# Recognition of the ISPsy11 transposase OrfB by a helical minibinder

The target, ISPsy11 transposase OrfB from Lentisphaera, or possibly one domain of it: MWVCDITYIRVAKSFVYLALITDAFSRKIIAYNVGESLEAVGCIKALKMALKSLPKGSYPIHHSDRGSQYCCHDYIEILTNRNLPVSMTEENHCYENSKAERVNGILKYEYHLRETFKNFKDAKKAIKQAIYLYNNCRPHTALEYSFPSVVHETQCA

The starting minibinder, of 65 residues: QEEDAEERFREFIAEYREEMEELLRRLRSRGGISREEADKEMQKVYRDFIRRAFKFLREADEEDQ

The predicted pose of the binder on its target:
């Protein structure tokens, strides 16, 4: 199951938008995109990145909130063409998306993505570094203190 | 220079991961460390690693200036 979410990162007097796709079992961030627009194109880029690494014959459930980006025709068309089941949080039922909210919190509080970055280049570099360290170096009690990338690669082997 | 710094950083990560794997082996072994002791040691090693990793990354950025 893929859990998908968008968060924002402060850059100067504005924001950039971080679209994340996380494997719910391994906790690995399997794809992301950083963009200056909240439009669906950022989410579509992250989805295409995730699909490049998807094993043939695998059809994970795609889970998100009901944000306009995830309800976009182009986004849904990609999922439908690849036969991925779609799941979305109902109003007042945010607990199903709690794993995406946890990953956003970890990146912001443990990996310093709450800071205001000077420019887009610096934010993009910081985000890339944070995701790399999270995937490869963050122990999870739920993974028996293992790291997301290690658990994910073991499942895909 | 950047490639050299990146290589040193990957080695630093590898050393950290080996230390964490050793603590996990001790937790899983009979007569090894308790879960509570493992939690404390792993948290200490992780927090120290994160602090040092971001110090390394900041210093690498300054050298590129």
């Amino acid at each position: 199951m893929w859990v998908c979410d968008i968060t924002y990162i402060r850059v100067a007097k504005s924001f950039v938008y971080l679209a994340l796709i996380t494997d719910a079992f391994s906790r690995k961030i399997i794809a992301y995109n950083v963009g200056e627009s909240l439009e669906a194109v950022g989410c579509i880029k992250a989805l295409k990145m995730a699909l490049k690494s998807l094993p043939k014959g695998s059809y994970p459930i795609h889970h998100s909130d009901r944000g306009s980006q995830y309800c976009c025709h182009d986004y849904i068309e990609i999922l439908t063409n690849r036969n991925l089941p779609v799941s979305m949080t109902e109003e007042n039922h945010c607990y199903e998306n709690s794993k995406a909210e946890r990953v956003n919190g970890i990146l912001k509080y443990e990996y310093h993505l709450r800071e205001t970055f000077k420019n887009f280049k610096d934010a993009k570099k910081a985000i890339k570094q944070a995701i790399y360290l999270y995937n490869n170096c963050r122990p999870h009690t739920a993974l028996e203190y293992s790291f997301p990338s290690v658990v994910h690669e073991t499942q895909c082997a | 220079q950047e490639e050299d710094a990146e290589e040193r950083f990957r080695e630093f990560i590898a050393e950290y991961r080996e230390e964490m794997e050793e603590l996990l082996r001790r937790l899983r072994s009979r007569g090894g460390i308790s879960r509570e002791e493992a939690d404390k040691e792993m948290q200490k090693v992780y927090r120290d690693f994160i602090r040092r990793a971001f110090k390394f990354l900041r210093e690498a950025d300054e050298e590129d200036q």

The site combined helical and loop surfaces of the target. Helices supplied E110, Y111, H112 and a stretch from K125 to C137, while the following loop presented R138, P139, Y145 and F147. The binder laid two helices across this largely hydrophobic and aromatic surface.

All structures and binding outcomes described here were computed, and none was measured. Each mutant was built on and compared with the reference, the best design up to that point. Mutations were always in the binder, and every residue numbered above 65 belongs to the target.

## Y16F + M42L + V45F

In helix 1, Y16 hydrogen-bonded to the backbone of target C137 and lay against C137 and F147. In helix 2, M42 touched Y145, while V45 had no lasting partner. The mutant was predicted to be strongly deleterious. No bound arrangement could be modelled reliably, so contacts could not reveal which mutation was responsible. The starting design remained the reference.

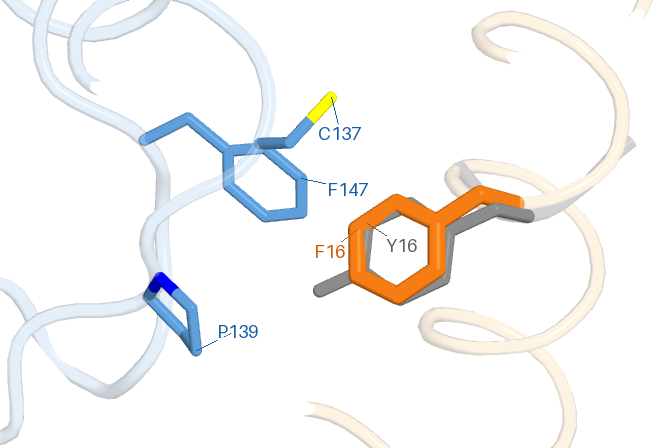
Y16F near target C137, P139 and F147, with the old side chain gray, the new one orange and target residues blue. The close-ups each come from a single predicted structure, whose polar contacts are dashed; the description keeps to bonds found in a majority of the models.

## Q43M + D64A

Q43, in helix 2, made no persistent target contact, and D64, near the binder's end, only grazed K125. Predicted affinity rose, and both mutations were carried forward. M43 brushed R138 and P139, while A64 lay free of the target. Elsewhere, binder R17 gained packing and hydrogen bonding with N136, and A53 met L133. The benefit may therefore have come from a subtle reseating of the helices.

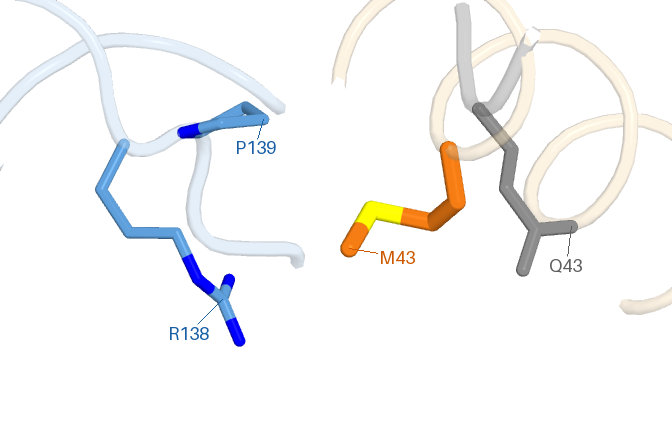
Q43M beside target R138 and P139.

## L24I + M42Y + M43S

L24 and M42 approached target Y145 from different helices, and M43 lightly touched R138 and P139. The predicted effect was negative. Y42 still met Y145, but I24 and S43 were disengaged, and the recently gained packing of R17 and A53 disappeared. Isoleucine branches closer to the backbone than leucine and may have been the wrong shape to reach Y145.

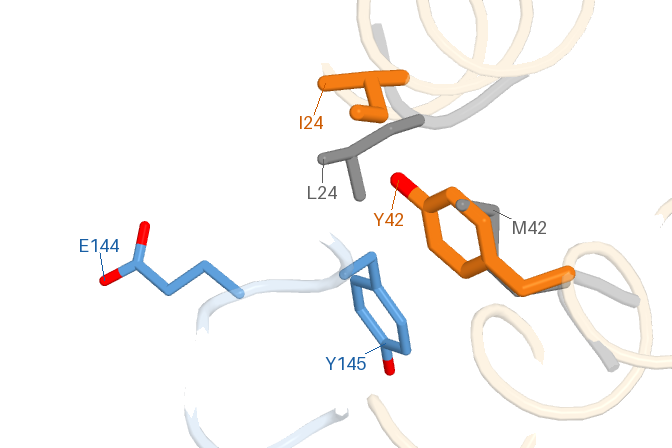
L24I and M42Y with target E144 and Y145.

## M43Q + Y46R + F54V

Beside the lightly engaged M43, Y46 hydrogen-bonded to target E110 and Y111 and nestled among Y111, R138 and P139. F54 covered Y111, H112 and L133. Predicted affinity fell sharply, and no dependable complex emerged. Since M43Q merely restored the starting residue, removing the aromatic rings from helix 2 was the likelier main cause.

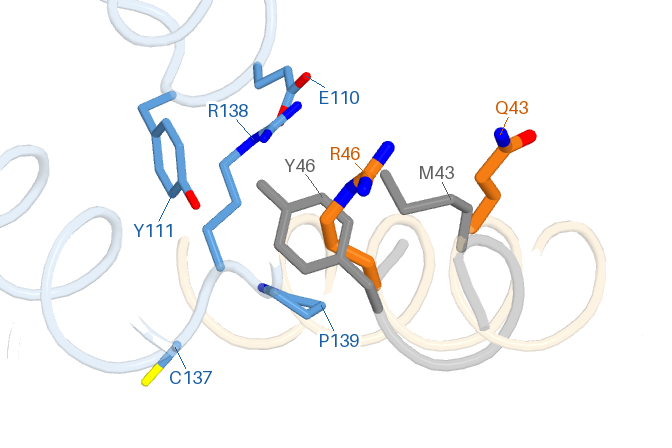
Y46R and M43Q among target E110, Y111, C137, R138 and P139.

## M43W + F54T

These mutations enlarged M43, at the edge of target R138 and P139, and shortened F54, which rested on Y111, H112 and L133. The pair was predicted to weaken binding. W43 made fuller contact with the loop, but T54 reached only H112, and binder R17 let go of N136. The extra packing apparently could not offset these losses.

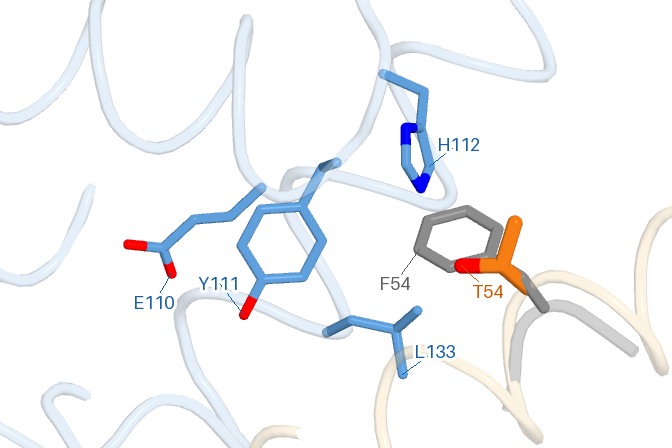
F54T facing target E110, Y111, H112 and L133.

## L24H + D39H + M42L

All three original residues touched target Y145, and D39 also hydrogen-bonded to it. The combination was predicted to be beneficial and became the reference, retaining Q43M + D64A.

H24 contacted both E144 and Y145 and added a hydrogen bond to the E144 backbone. H39 and L42 preserved their predecessors' interactions, although binder F49 left L133. Histidine offers a flat ring with polar nitrogens, which suits a loop exposing both a tyrosine and backbone groups. The new bond was a plausible source of the gain, but no mutation was tested alone.

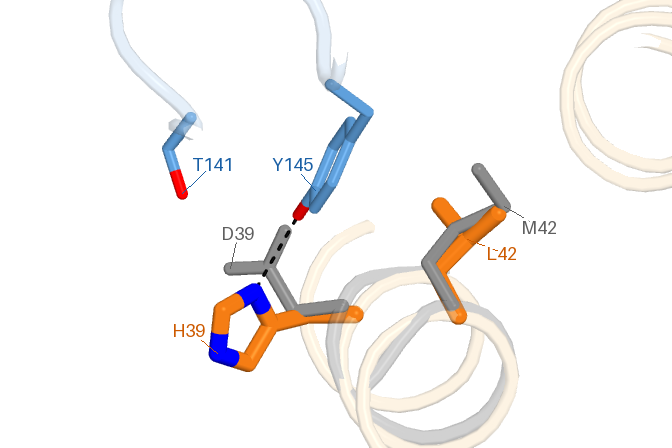
D39H and M42L beside target T141 and Y145.

## I13Y + H24T

On helix 1, I13 sat against target Y132 and C137, and H24 held E144 and Y145. The predicted effect was strongly negative. Y13 retained only C137, T24 scarcely reached the loop, and R17 lost N136. A bulky ring at one end and a shortened side chain at the other may have shifted the helix.

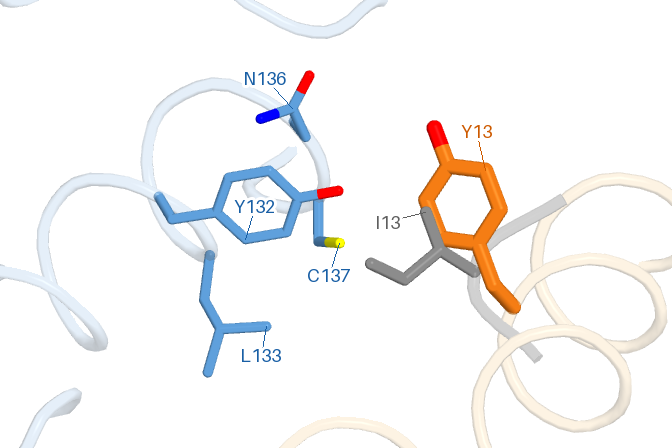
I13Y near target Y132, L133, N136 and C137.

## Y16F + A53K + D61P

Y16 bonded to the target's C137 backbone, A53 touched L133, and D61 formed a salt bridge with K125. The mutant was predicted to weaken binding greatly. F16 kept its ring contacts but lacked the bonding hydroxyl, and neither K53 nor P61 engaged the target. A new salt bridge from binder R58 to E115 did not compensate. Each mutation could have contributed, since lysine brought charge to a nonpolar contact and proline tends to disrupt helices.

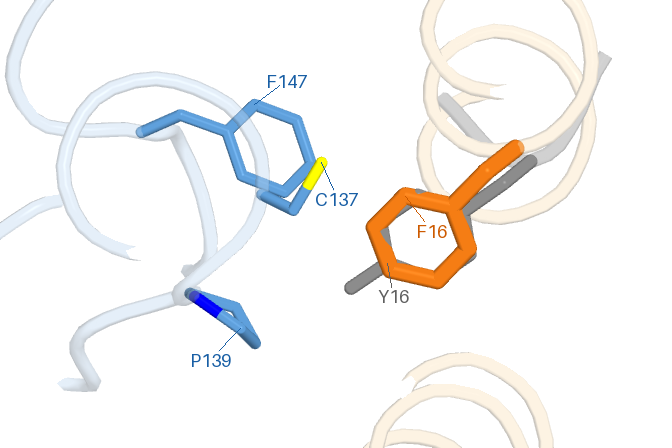
Y16F with target C137, P139 and F147.

## R17M + L57R

R17 hydrogen-bonded to the backbone and side chain of target N136 and lay along F147. L57, late in helix 2, rested on Q129. Predicted affinity fell steeply. M17 touched C137 and F147 without hydrogen bonding, R57 only skimmed A126 and Q129, and F9, I13 and Y16 each lost some original packing. The polar link to N136 may have helped hold helix 1 in register.

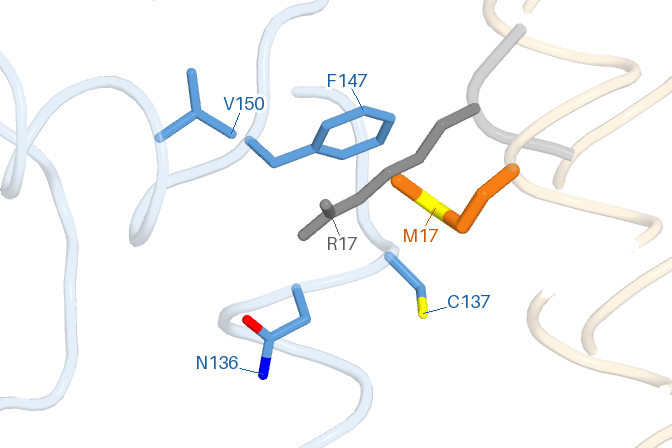
R17M among target N136, C137, F147 and V150.

## R17Q + R30A + L57Y

R17 engaged target N136 and F147, L57 met Q129, and R30, in the binder's loop, had no regular partner. The mutant was predicted to be neutral and was not carried forward. Q17 kept the bond to the N136 backbone and the F147 contact, while Y57 spanned Q129 and L133. Glutamine seemed to perform part of arginine's role, with the broader tyrosine perhaps covering any shortfall.

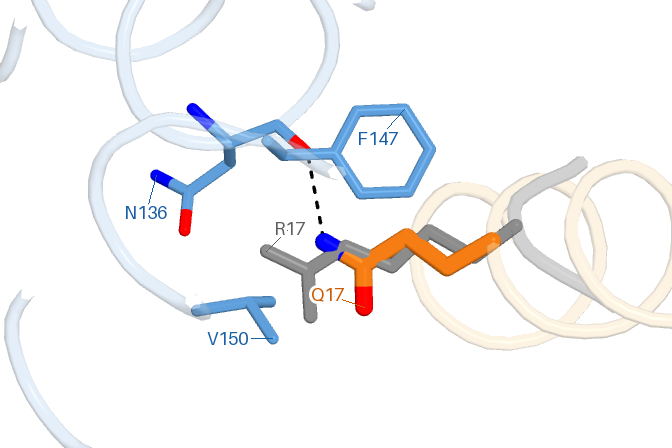
R17Q beside target N136, F147 and V150.

## I13V + R17Y

I13 contacted target Y132 and C137, one helical turn from R17 and its bonds to N136. The pair was predicted to be deleterious. Y17 preserved the backbone bond and the packing, but not the bond to the N136 side chain. V13 hardly reached C137, and H24 lost E144. Valine was probably too short for its place, although the tyrosine may also have disturbed the helix.

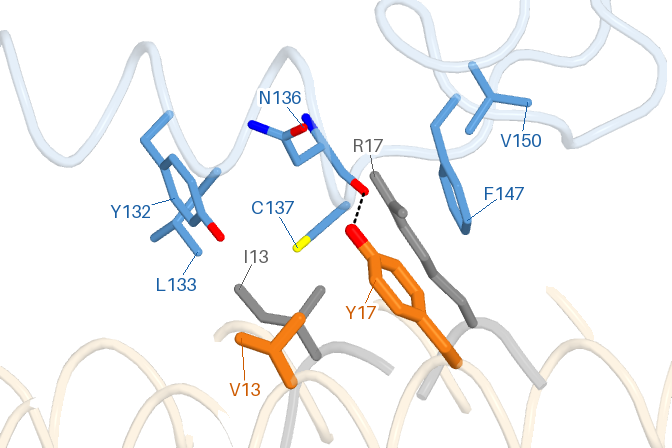
R17Y and I13V with target Y132, L133, N136, C137, F147 and V150.

## H39Y + L57A

Toward opposite ends of helix 2, H39 hydrogen-bonded to target Y145 and L57 leaned on Q129. A large fall in predicted affinity followed. Y39 bonded to R138 instead and touched H140, T141 and Y145. However, A57 made only marginal contact with Q129, and both A53 and F54 left L133. The added loop contacts seemed worth less than the hydrophobic packing lost farther along the helix.

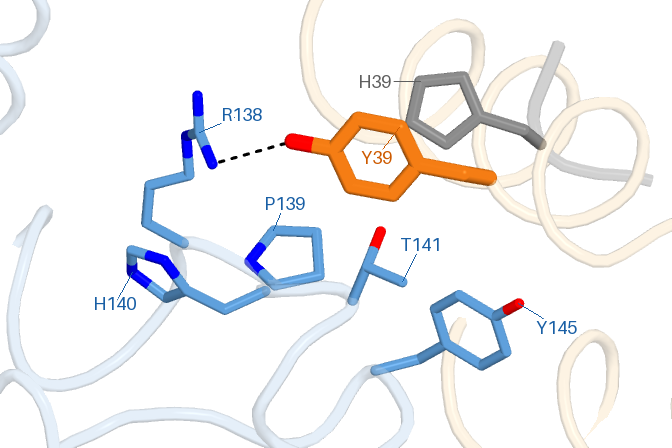
H39Y against target R138, P139, H140, T141 and Y145.

## R17Y + R28Y + L57H

In the reference, R17 bonded to target N136, R28 in helix 1 formed a salt bridge with E144, and L57 touched Q129. The mutant was predicted to be strongly deleterious. Every new residue hydrogen-bonded: Y17 to the N136 backbone, Y28 to E144 and H57 to Q129. These bonds apparently could not replace the charge pair, the bond to the N136 side chain and lost packing, including that of F9 with L133 and Y46 with Y111.

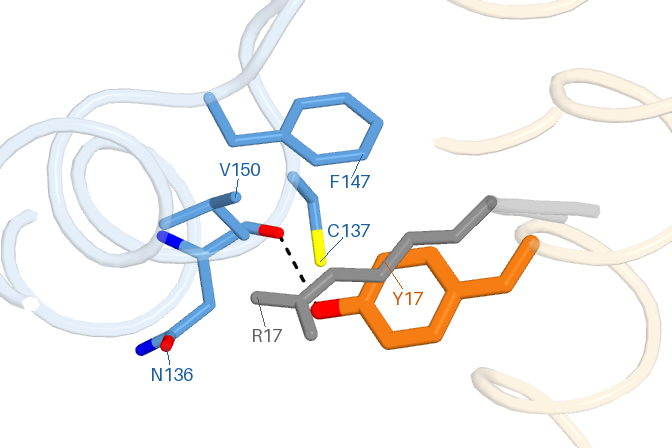
R17Y near target N136, C137, F147 and V150.

## Y46H + I50D + L57R

Y46 bonded to target E110 and Y111, I50 lay against Y111, and L57 met Q129. The predicted effect was large and negative, and the binder could not be placed with confidence. There were thus no new contacts to interpret, but a shorter ring at 46 and a carboxylate on a nonpolar face near acidic E110 were plausible liabilities.

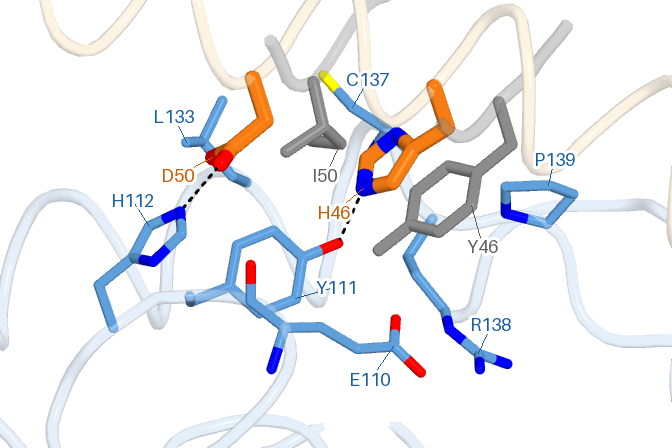
Y46H and I50D facing target E110, Y111, H112, L133 and C137 through P139.

## F9W + F49M

F9, early in helix 1, touched target L133, and F49 in helix 2 touched C137. Predicted affinity fell. W9 reached both Y132 and L133 and M49 kept C137, but I13 lost Y132. Tryptophan may simply have displaced its neighbour, though these modest contact changes did not clearly explain the result.

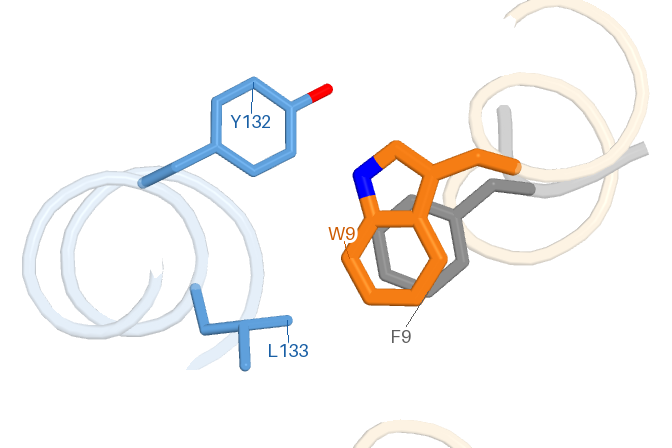
F9W beside target Y132 and L133.

## H39F + L42Y + F54M

H39 and L42 flanked target Y145, while F54 bridged Y111, H112 and L133. The mutations were predicted to weaken binding. F39 could not hydrogen-bond and only grazed T141 and Y145. Y42 stayed on Y145, but H24 detached from the loop, and M54 retained only H112. The cost was probably shared between the two patches.

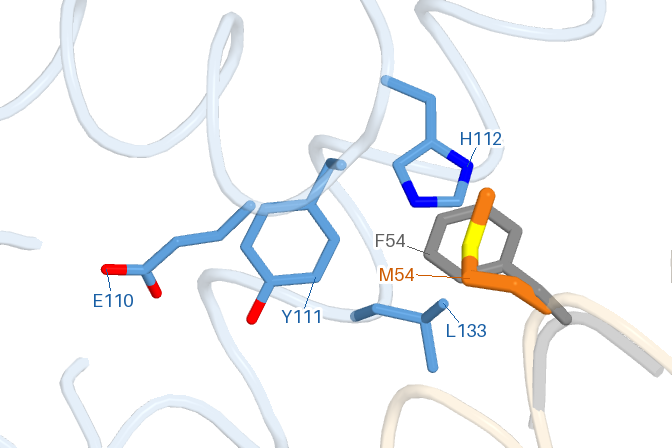
F54M with target E110, Y111, H112 and L133.

## Y16L + M43E + D61E

Y16 engaged target C137 and F147, M43 lay at the fringe of R138, P139 and Y145, and D61 paired with K125. The mutant was predicted to be highly deleterious and gave no trustworthy bound structure. Leucine lacks both the ring and the hydroxyl of tyrosine, making Y16L a likely contributor, though its effect was not isolated.

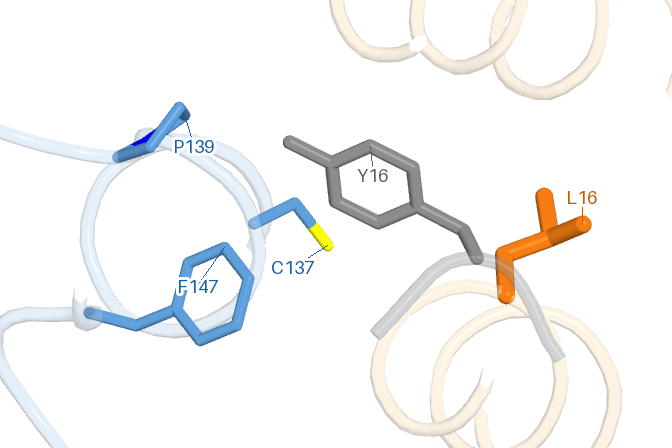
Y16L near target C137, P139 and F147.

## The final design and what the target favored

The best design carried L24H + D39H + M42L + Q43M + D64A. Its interface was modelled with confidence, and its predicted binding was far better than that of the start.

Final sequence: QEEDAEERFREFIAEYREEMEELHRRLRSRGGISREEAHKELMKVYRDFIRRAFKFLREADEEAQ

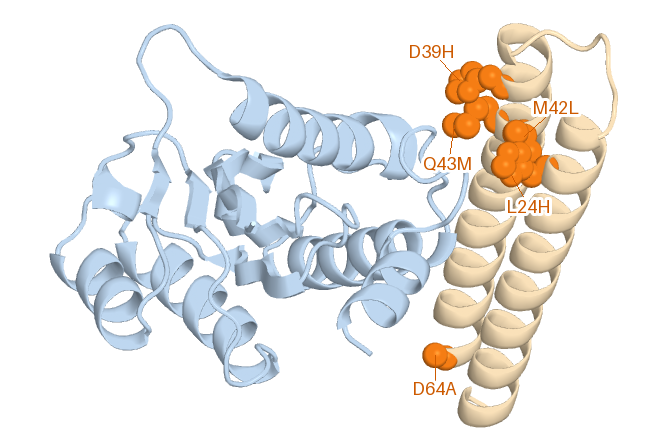
The final complex, with the target pale blue, the binder pale orange and side chains that differ from the start as orange spheres.

The predictions favored a hydrophobic core with well-placed polar links, although the role of any single position remained an inference from combined mutations. On helix 2, they favored tyrosine at 46 to bond with target E110 and Y111, nonpolar I50 beside it, and phenylalanine at 54 to span Y111, H112 and L133. F49 and a small A53 completed this face. Position 57 suited leucine or possibly tyrosine against Q129, and D61 supplied a charge opposite K125.

On helix 1, they favored F9, I13 and M20 for packing, tyrosine at 16 for the C137 backbone, and a flexible hydrogen-bond donor, arginine or perhaps glutamine, at 17 for N136. Around target E144 and Y145, the preferred set was histidine at 24 and 39, leucine at 42 and arginine at 28.

The predictions argued against replacing Y16, Y46 or F54, resizing I13, placing tyrosine at 42, or introducing charge at 50, 53 or 57. New contacts made by larger rings generally brought no predicted benefit when established contacts were lost elsewhere.